Reading the interface between a minibinder and a DUF3168 domain-containing protein

The surface our binder covers is one face of a helix, together with the loops and strands beside it, on a DUF3168 domain-containing protein. It mixes nonpolar side chains with charged and polar ones. The binder, a helical miniprotein of 88 residues, meets it mainly with its second and fourth helices.

Here is the target sequence: MTYGPILKKLLSPYFSGRVFPDTAPDVPGQDPYVIYQRVGGIPTYFTEGVLADKANARVQLEVWSTSKQATYKAMVHIMRSVAAAPAMEPLGQPIDDYEPTLHIYGSRVDISMYYNLT

And here is the starting binder: SERIKRLLAQLAAAESDEEAIATGKQIMSGLFDLELDPPEASSLGKTAKRLTDQAAEKFPDSEEMQRLARKAVIFFDTFLYYVWFNNN

Predicted complex (target, then binder):
Amino acid sequence: MTYGPILKKLLSPYFSGRVFPDTAPDVPGQDPYVIYQRVGGIPTYFTEGVLADKANARVQLEVWSTSKQATYKAMVHIMRSVAAAPAMEPLGQPIDDYEPTLHIYGSRVDISMYYNLT
Amino acid sequence: SERIKRLLAQLAAAESDEEAIATGKQIMSGLFDLELDPPEASSLGKTAKRLTDQAAEKFPDSEEMQRLARKAVIFFDTFLYYVWFNNN
């Protein structure tokens, strides 16, 4: 299972399936949605020249809604979920954002996660 | 809030890293699910952070406890920021 399906499985219950790669397809509302994007990763190797069966991804998670409070509560949920997941680690505190054209409030955090190549 | 207070006492009294890890996860879940007034939420969040640091010190050879404590502290700081935001 690669990093996208892992994140969808982890986050879909709270977000009612509003977990999207790269960009959101719909008009924003008070119900928050998540965007995830791979922005890097750490290479993994085996000692004997055989590639590892696990890979690493640095993933940027963004949550957005028209409600600042709903966005923050949703990011607290994301941070709880990442903290409880053995193969995931947050790479810092979330950063607040605001998108003035759509009048939506955002929060973003980068995480490190391991996933199976197979 | 009584459930969270019991979990905090359980974390403080944990006798194994497995117990401390499971309890720490329950505390994070419980804090998120409770509708606490801001002063109580702040007090419980600060206590949870302190007790999680103490659990990490109590089980220094547990890599899993060390990873959980580092991640949980980041969560508690995020939670405390959320409580502050609702007061302002």
């Amino acid at each position: 299972m690669t990093y996208g399906p892992i994140l969808k499985k982890l986050l879909s219950p709270y977000f009612s399936g509003r977990v999207f790669p790269d960009t959101a397809p719909d008009v924003p509302g008070q119900d928050p949605y998540v965007i995830y994007q791979r922005v890097g990763g750490i290479p993994t190797y085996f000692t004997e020249g055989v590639l590892a069966d696990k890979a690493n991804a640095r993933v940027q998670l963004e949550v957005w809604s028209t409600s600042k409070q709903a966005t923050y509560k949703a990011m607290v949920h994301i941070m709880r979920s990442v903290a409880a997941a053995p193969a995931m680690e947050p790479l810092g505190q979330p950063i607040d954002d605001y998108e003035p054209t759509l009048h939506i409030y955002g929060s973003r955090v980068d995480i490190s996660m391991y996933y199976n190549l197979t | 809030s009584e459930r969270i207070k019991r979990l905090l006492a359980q974390l403080a009294a944990a006798e194994s890293d497995e117990e401390a890890i499971a309890t720490g996860k329950q505390i994070m879940s419980g804090l998120f699910d409770l509708e606490l007034d801001p002063p109580e939420a702040s007090s419980l969040g600060k206590t949870a952070k302190r007790l999680t640091d103490q659990a990490a010190e109590k089980f220094p050879d547990s890599e899993e406890m060390q990873r959980l404590a580092r991640k949980a502290v980041i969560f508690f700081d995020t939670f405390l920021y959320y409580v502050w935001f609702n007061n302002n």

None of these binders has been made or assayed, so every structure and outcome is a prediction. We compare each mutant with the reference, meaning the best design up to that point.

1. We begin on the binder's helix 4 with N86I, where the asparagine only grazes target Q69. The mutant outperforms the start in silico and becomes the reference. The isoleucine rests against Q69, and the neighboring binder residue F85 now reaches it too. Closer packing at this end of the helix is a plausible reason.

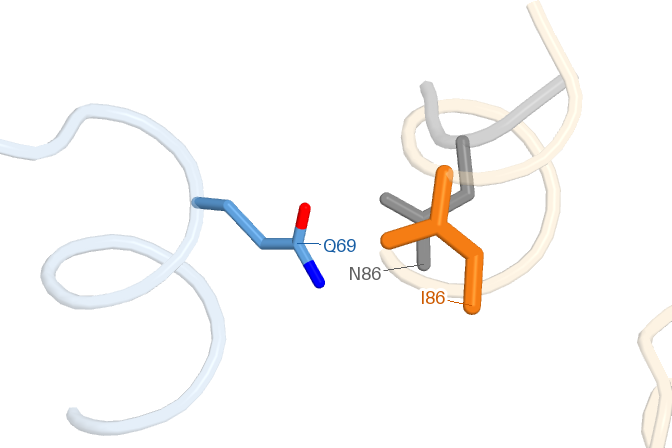
N86I beside target Q69, with the old side chain in gray, the new one in orange and the target in blue. The close-ups each come from a single predicted structure, whose polar contacts are dashed; only those that persist from model to model count as bonds in the text.

2. On helix 2, S29N replaces a serine whose backbone forms a hydrogen bond with target R80. The edit is computed to be neutral, so we keep the serine. Asparagine makes only glancing contact with R80, which suggests that the original bond contributes little.

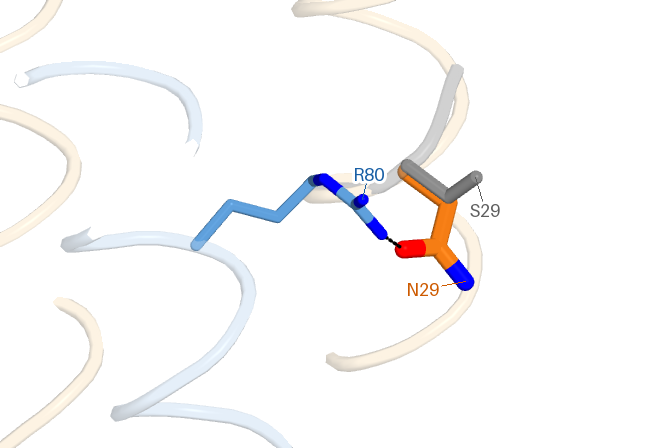
S29N shown with target R80.

3. Back on helix 4, I74S puts a small polar residue in place of an isoleucine that lies against target P90. In silico the mutant is level with the reference, which stays. The serine hydrogen-bonds to target Q93 through both backbone and side chain, and binder T78 gains contact with target M75. These additions may offset the lost packing.

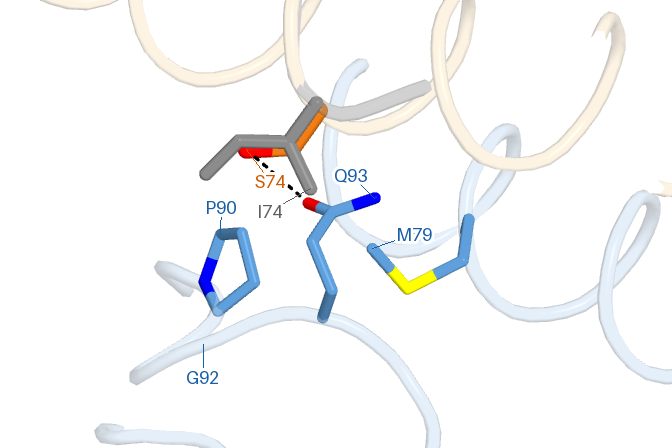
I74S among target M79, P90, G92 and Q93.

4. I74E exchanges that same isoleucine, with its contact to target P90, for glutamate. This is computed to be strongly unfavorable, and we leave it behind. The mutant cannot be placed reliably on the target, so there are no new contacts to interpret. Since serine is tolerated, the trouble is probably the charge or length of glutamate, more than polarity itself.

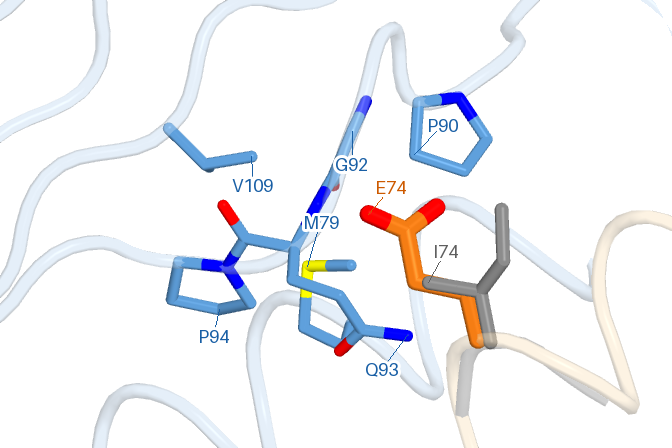
I74E overlaid on the reference pose, with target M79, P90, G92, Q93, P94 and V109.

5. F75W enlarges a ring on helix 4 that sits against target V76, M79 and R80. The mutant underperforms in silico by a wide margin, and phenylalanine stays. Tryptophan touches the same residues and even hydrogen-bonds to the backbone of V76. But binder T78 loses contact with target M79, and binder Y81 loses its hydrogen bond to target D96. The larger ring seems to disturb how the rest of the helix is seated.

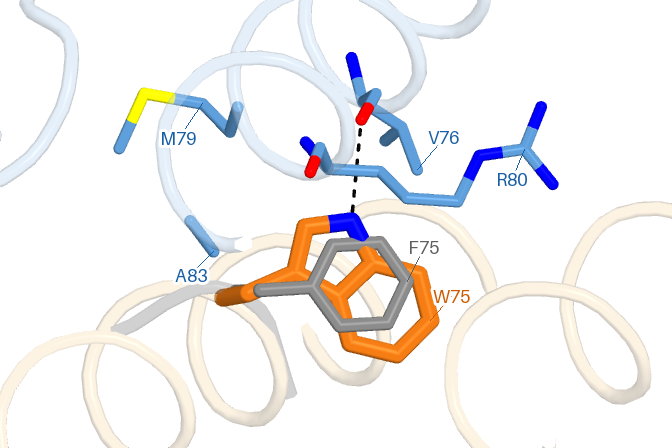
F75W with target V76, M79, R80 and A83.

6. With M28G, we remove a helix 2 side chain that leans on target A83. This edit is expected to hurt and is not kept. Glycine leaves only a faint contact with target R80. The missing nonpolar contact is a likely cost, and glycine's flexibility may also make the helix less stable.

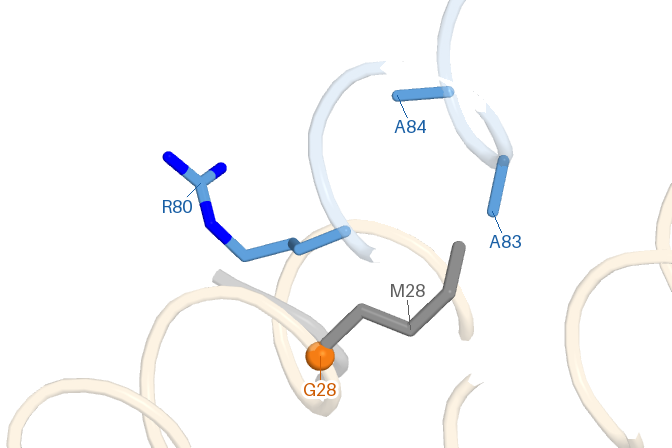
M28G near target R80, A83 and A84.

7. Toward the end of helix 4, F85K replaces a phenylalanine that touches target K68, Q69 and Y72. The edit is computed to be favorable and joins N86I in the reference. Lysine stays against Y72, adds a hydrogen bond to it and forms a salt bridge with target D96. Nearby contacts shift too: binder Y82 gains a hydrogen bond to D96, and binder T78 trades target V76 and M79 for P94. Lysine probably suits this spot because its carbon chain can lie along a ring while its charged tip reaches an acid.

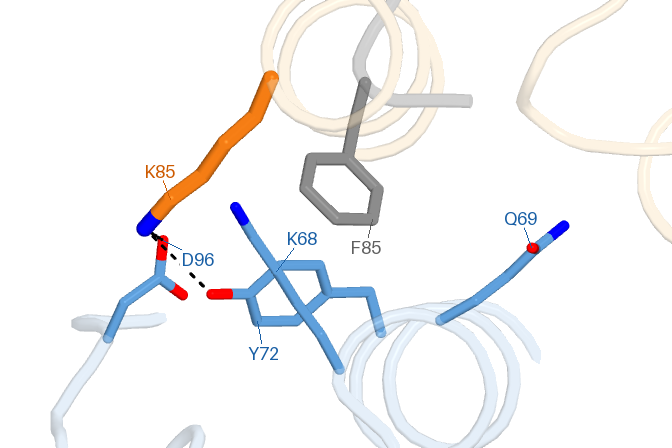
F85K with target K68, Q69, Y72 and D96.

8. Next door, I86F puts an aromatic ring where isoleucine now contacts target Q69 and Y72. The mutant underperforms the reference in silico, so isoleucine remains. The ring keeps Q69 but exchanges Y72 for target K73. Over on helix 2, binder F32 loses contact with target Y14 and H77, while binder L34, in the following loop, gains Y72 and K73. The extra bulk may nudge the whole binder into a poorer fit.

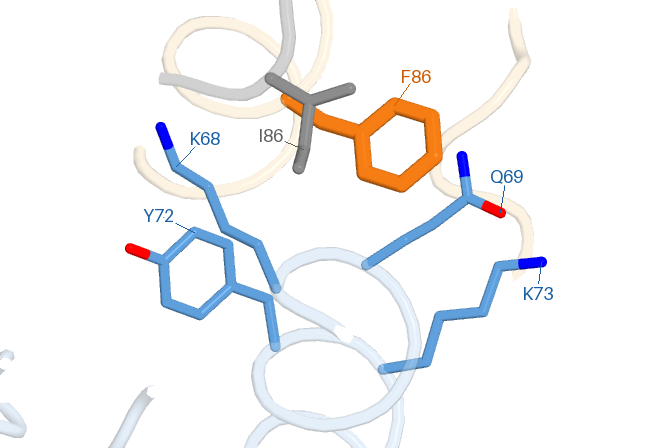
I86F with target K68, Q69, Y72 and K73.

9. Now consider F32A, which trims a helix 2 phenylalanine that spreads across target Y14, K73, V76, H77 and R80. The edit is expected to help, and we carry it forward with N86I and F85K. Alanine still touches H77 and R80, and its backbone hydrogen-bonds to H77. The backbone of binder D33 also bonds to K73, although binder S29 loses a bond to R80. A small side chain may let the main chain approach the target, so a residue that touches many neighbors need not be the best fit.

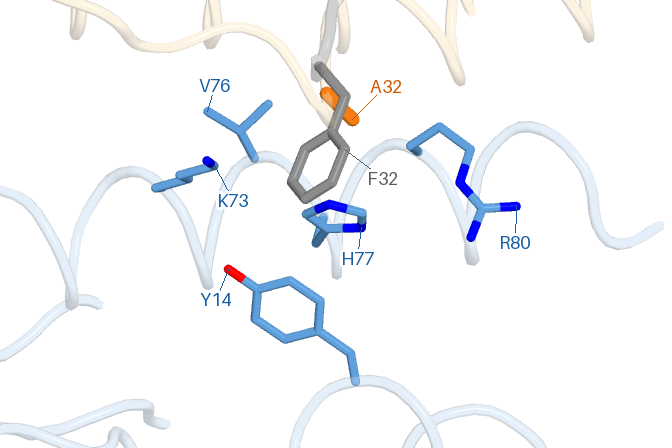
F32A with target Y14, K73, V76, H77 and R80.

10. I86S swaps the isoleucine lying against target Q69 and Y72 for serine. No real change is predicted, and the reference stands. Serine hydrogen-bonds to Q69, and binder K25 picks up contact with target A84. Apparently a compact polar contact can substitute for packing in this background, so hydrophobicity alone does not explain position 86.

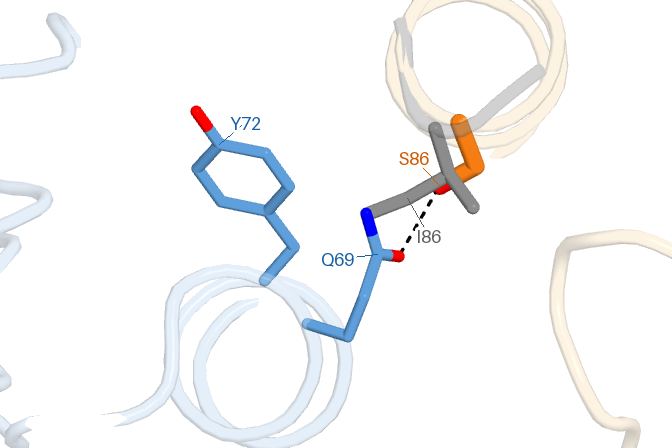
I86S beside target Q69 and Y72.

11. Also on helix 4, Y81H replaces a tyrosine that hydrogen-bonds to target D96. The two designs perform about equally in silico, and we retain tyrosine. Histidine scarcely reaches D96, while new contacts appear elsewhere, including a hydrogen bond from binder E35 to target Q69. With binder K85 and Y82 also engaging D96, the bond from Y81 may be dispensable.

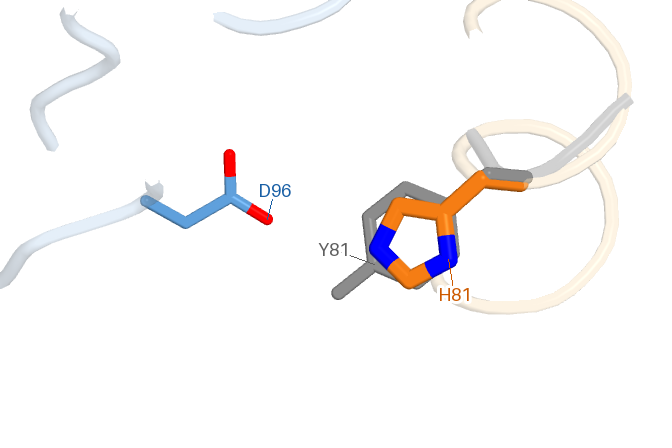
Y81H shown with target D96.

12. D77E lengthens an acidic side chain on helix 4 that just brushes target Q93. It is expected neither to help nor to hurt, so aspartate stays. Glutamate does reach far enough to hydrogen-bond to Q93. Perhaps that bond only repays the cost of shedding water and ordering a longer side chain.

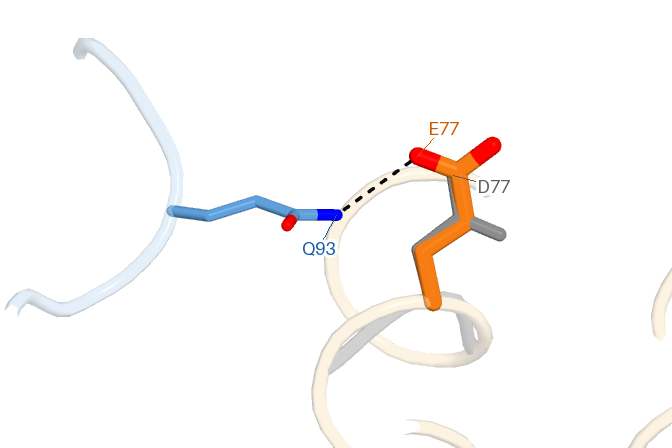
D77E shown with target Q93.

13. We return to helix 2 for A32L, where alanine touches target H77 and R80 and bonds to H77 through its backbone. The edit is computed to be unfavorable, and we keep alanine. Leucine adds contact with target V76, but the backbone bonds from binder positions 32 and 33 disappear, as does the salt bridge between binder E35 and target K73. As with phenylalanine, bulk here seems to hold this stretch of the binder away from the target.

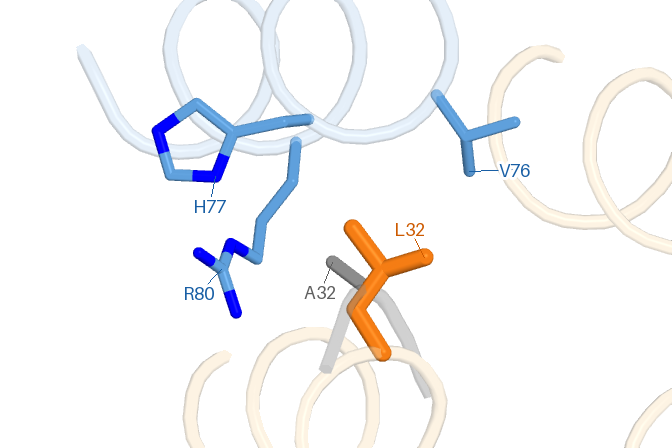
A32L with target V76, H77 and R80.

14. On helix 3, E40D shortens a glutamate that has no persistent contact with the target. The computed effect is negligible, leaving the reference unchanged. Aspartate finds no lasting partner either, as we might expect away from the interface.

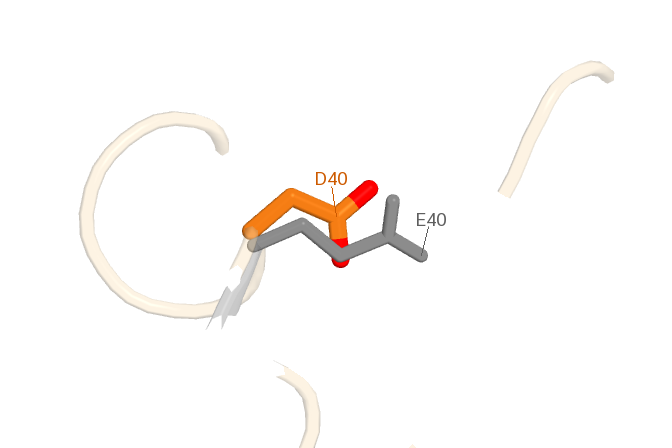
E40D, with no target residue near enough to be drawn.

15. L68A cuts back a helix 4 leucine that only skims target A83. The mutant matches the reference in silico and is not adopted. Alanine has no stable contact with the target, though others form, including a hydrogen bond from binder R67 to the backbone of target M88. The leucine appears to be peripheral to the interface.

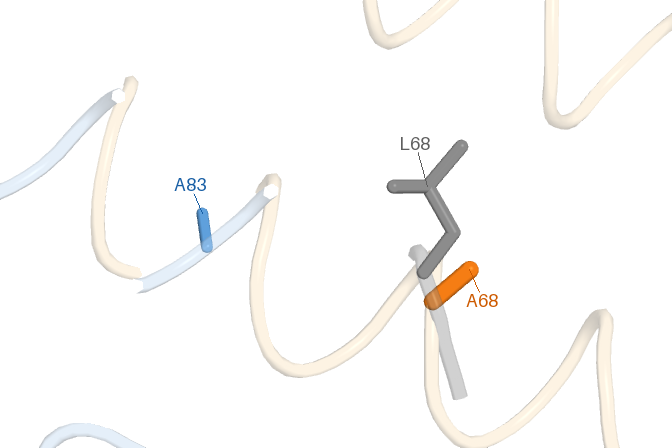
L68A near target A83.

16. In the loop after helix 2, L34F replaces a leucine in marginal contact with target K73. This edit is computed to make little difference, so leucine stays. The new residue hydrogen-bonds to K73 through its backbone, and the ring itself seems to add little.

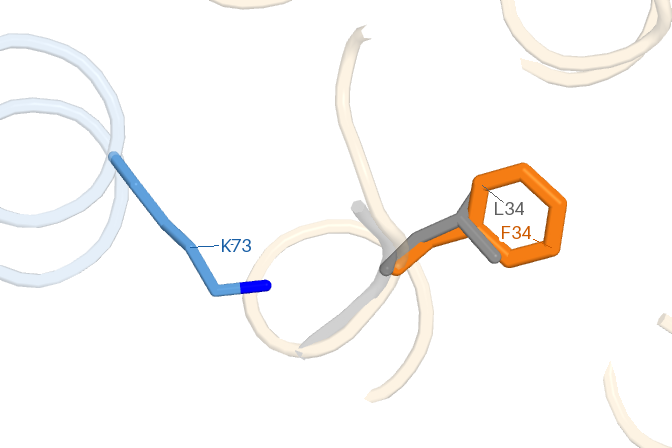
L34F beside target K73.

The best design overall is therefore mutant 9, which carries F32A, F85K and N86I. It far outperforms the start in silico, and its interface is predicted with confidence.

Here is its sequence: SERIKRLLAQLAAAESDEEAIATGKQIMSGLADLELDPPEASSLGKTAKRLTDQAAEKFPDSEEMQRLARKAVIFFDTFLYYVWKINN

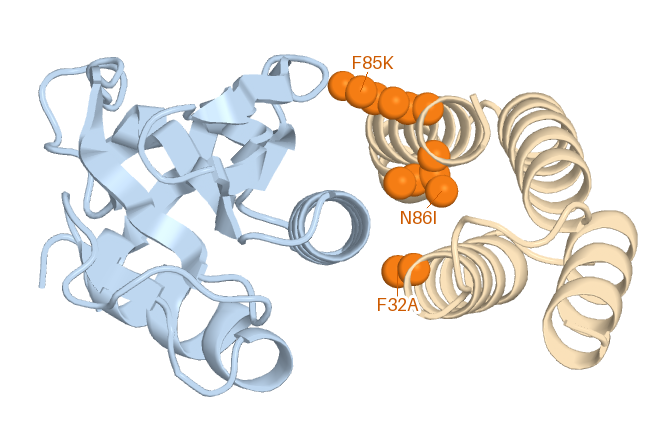
The final complex, with the target in pale blue, the binder in pale orange and the side chains that differ from the start as orange spheres.

So what does this target want from a binder? In the models, helix 4 carries much of the interface. Binder K71 hydrogen-bonds to the backbone of target A83, A85 and M88, binder T78 rests on target P94, and binder Y82 bonds to target D96 and S107. None of these three is edited here, so we know only their contacts. The predictions favor phenylalanine at binder position 75, against target V76, M79 and R80, and lysine at 85, spanning target Y72 and D96. At 86 they favor a compact residue that engages target Q69, with isoleucine and serine doing about equally well.

On helix 2, the predictions favor methionine at 28, against target A83, and a small side chain at 32, where alanine goes with backbone hydrogen bonds from this stretch to target H77 and K73. Binder positions 29, 34, 40, 68, 77 and 81 each tolerate the one alternative tried, and 74 accepts isoleucine or serine. The predictions argue most strongly against glutamate at 74 and tryptophan at 75, and also against glycine at 28, leucine or phenylalanine at 32, and phenylalanine at 86.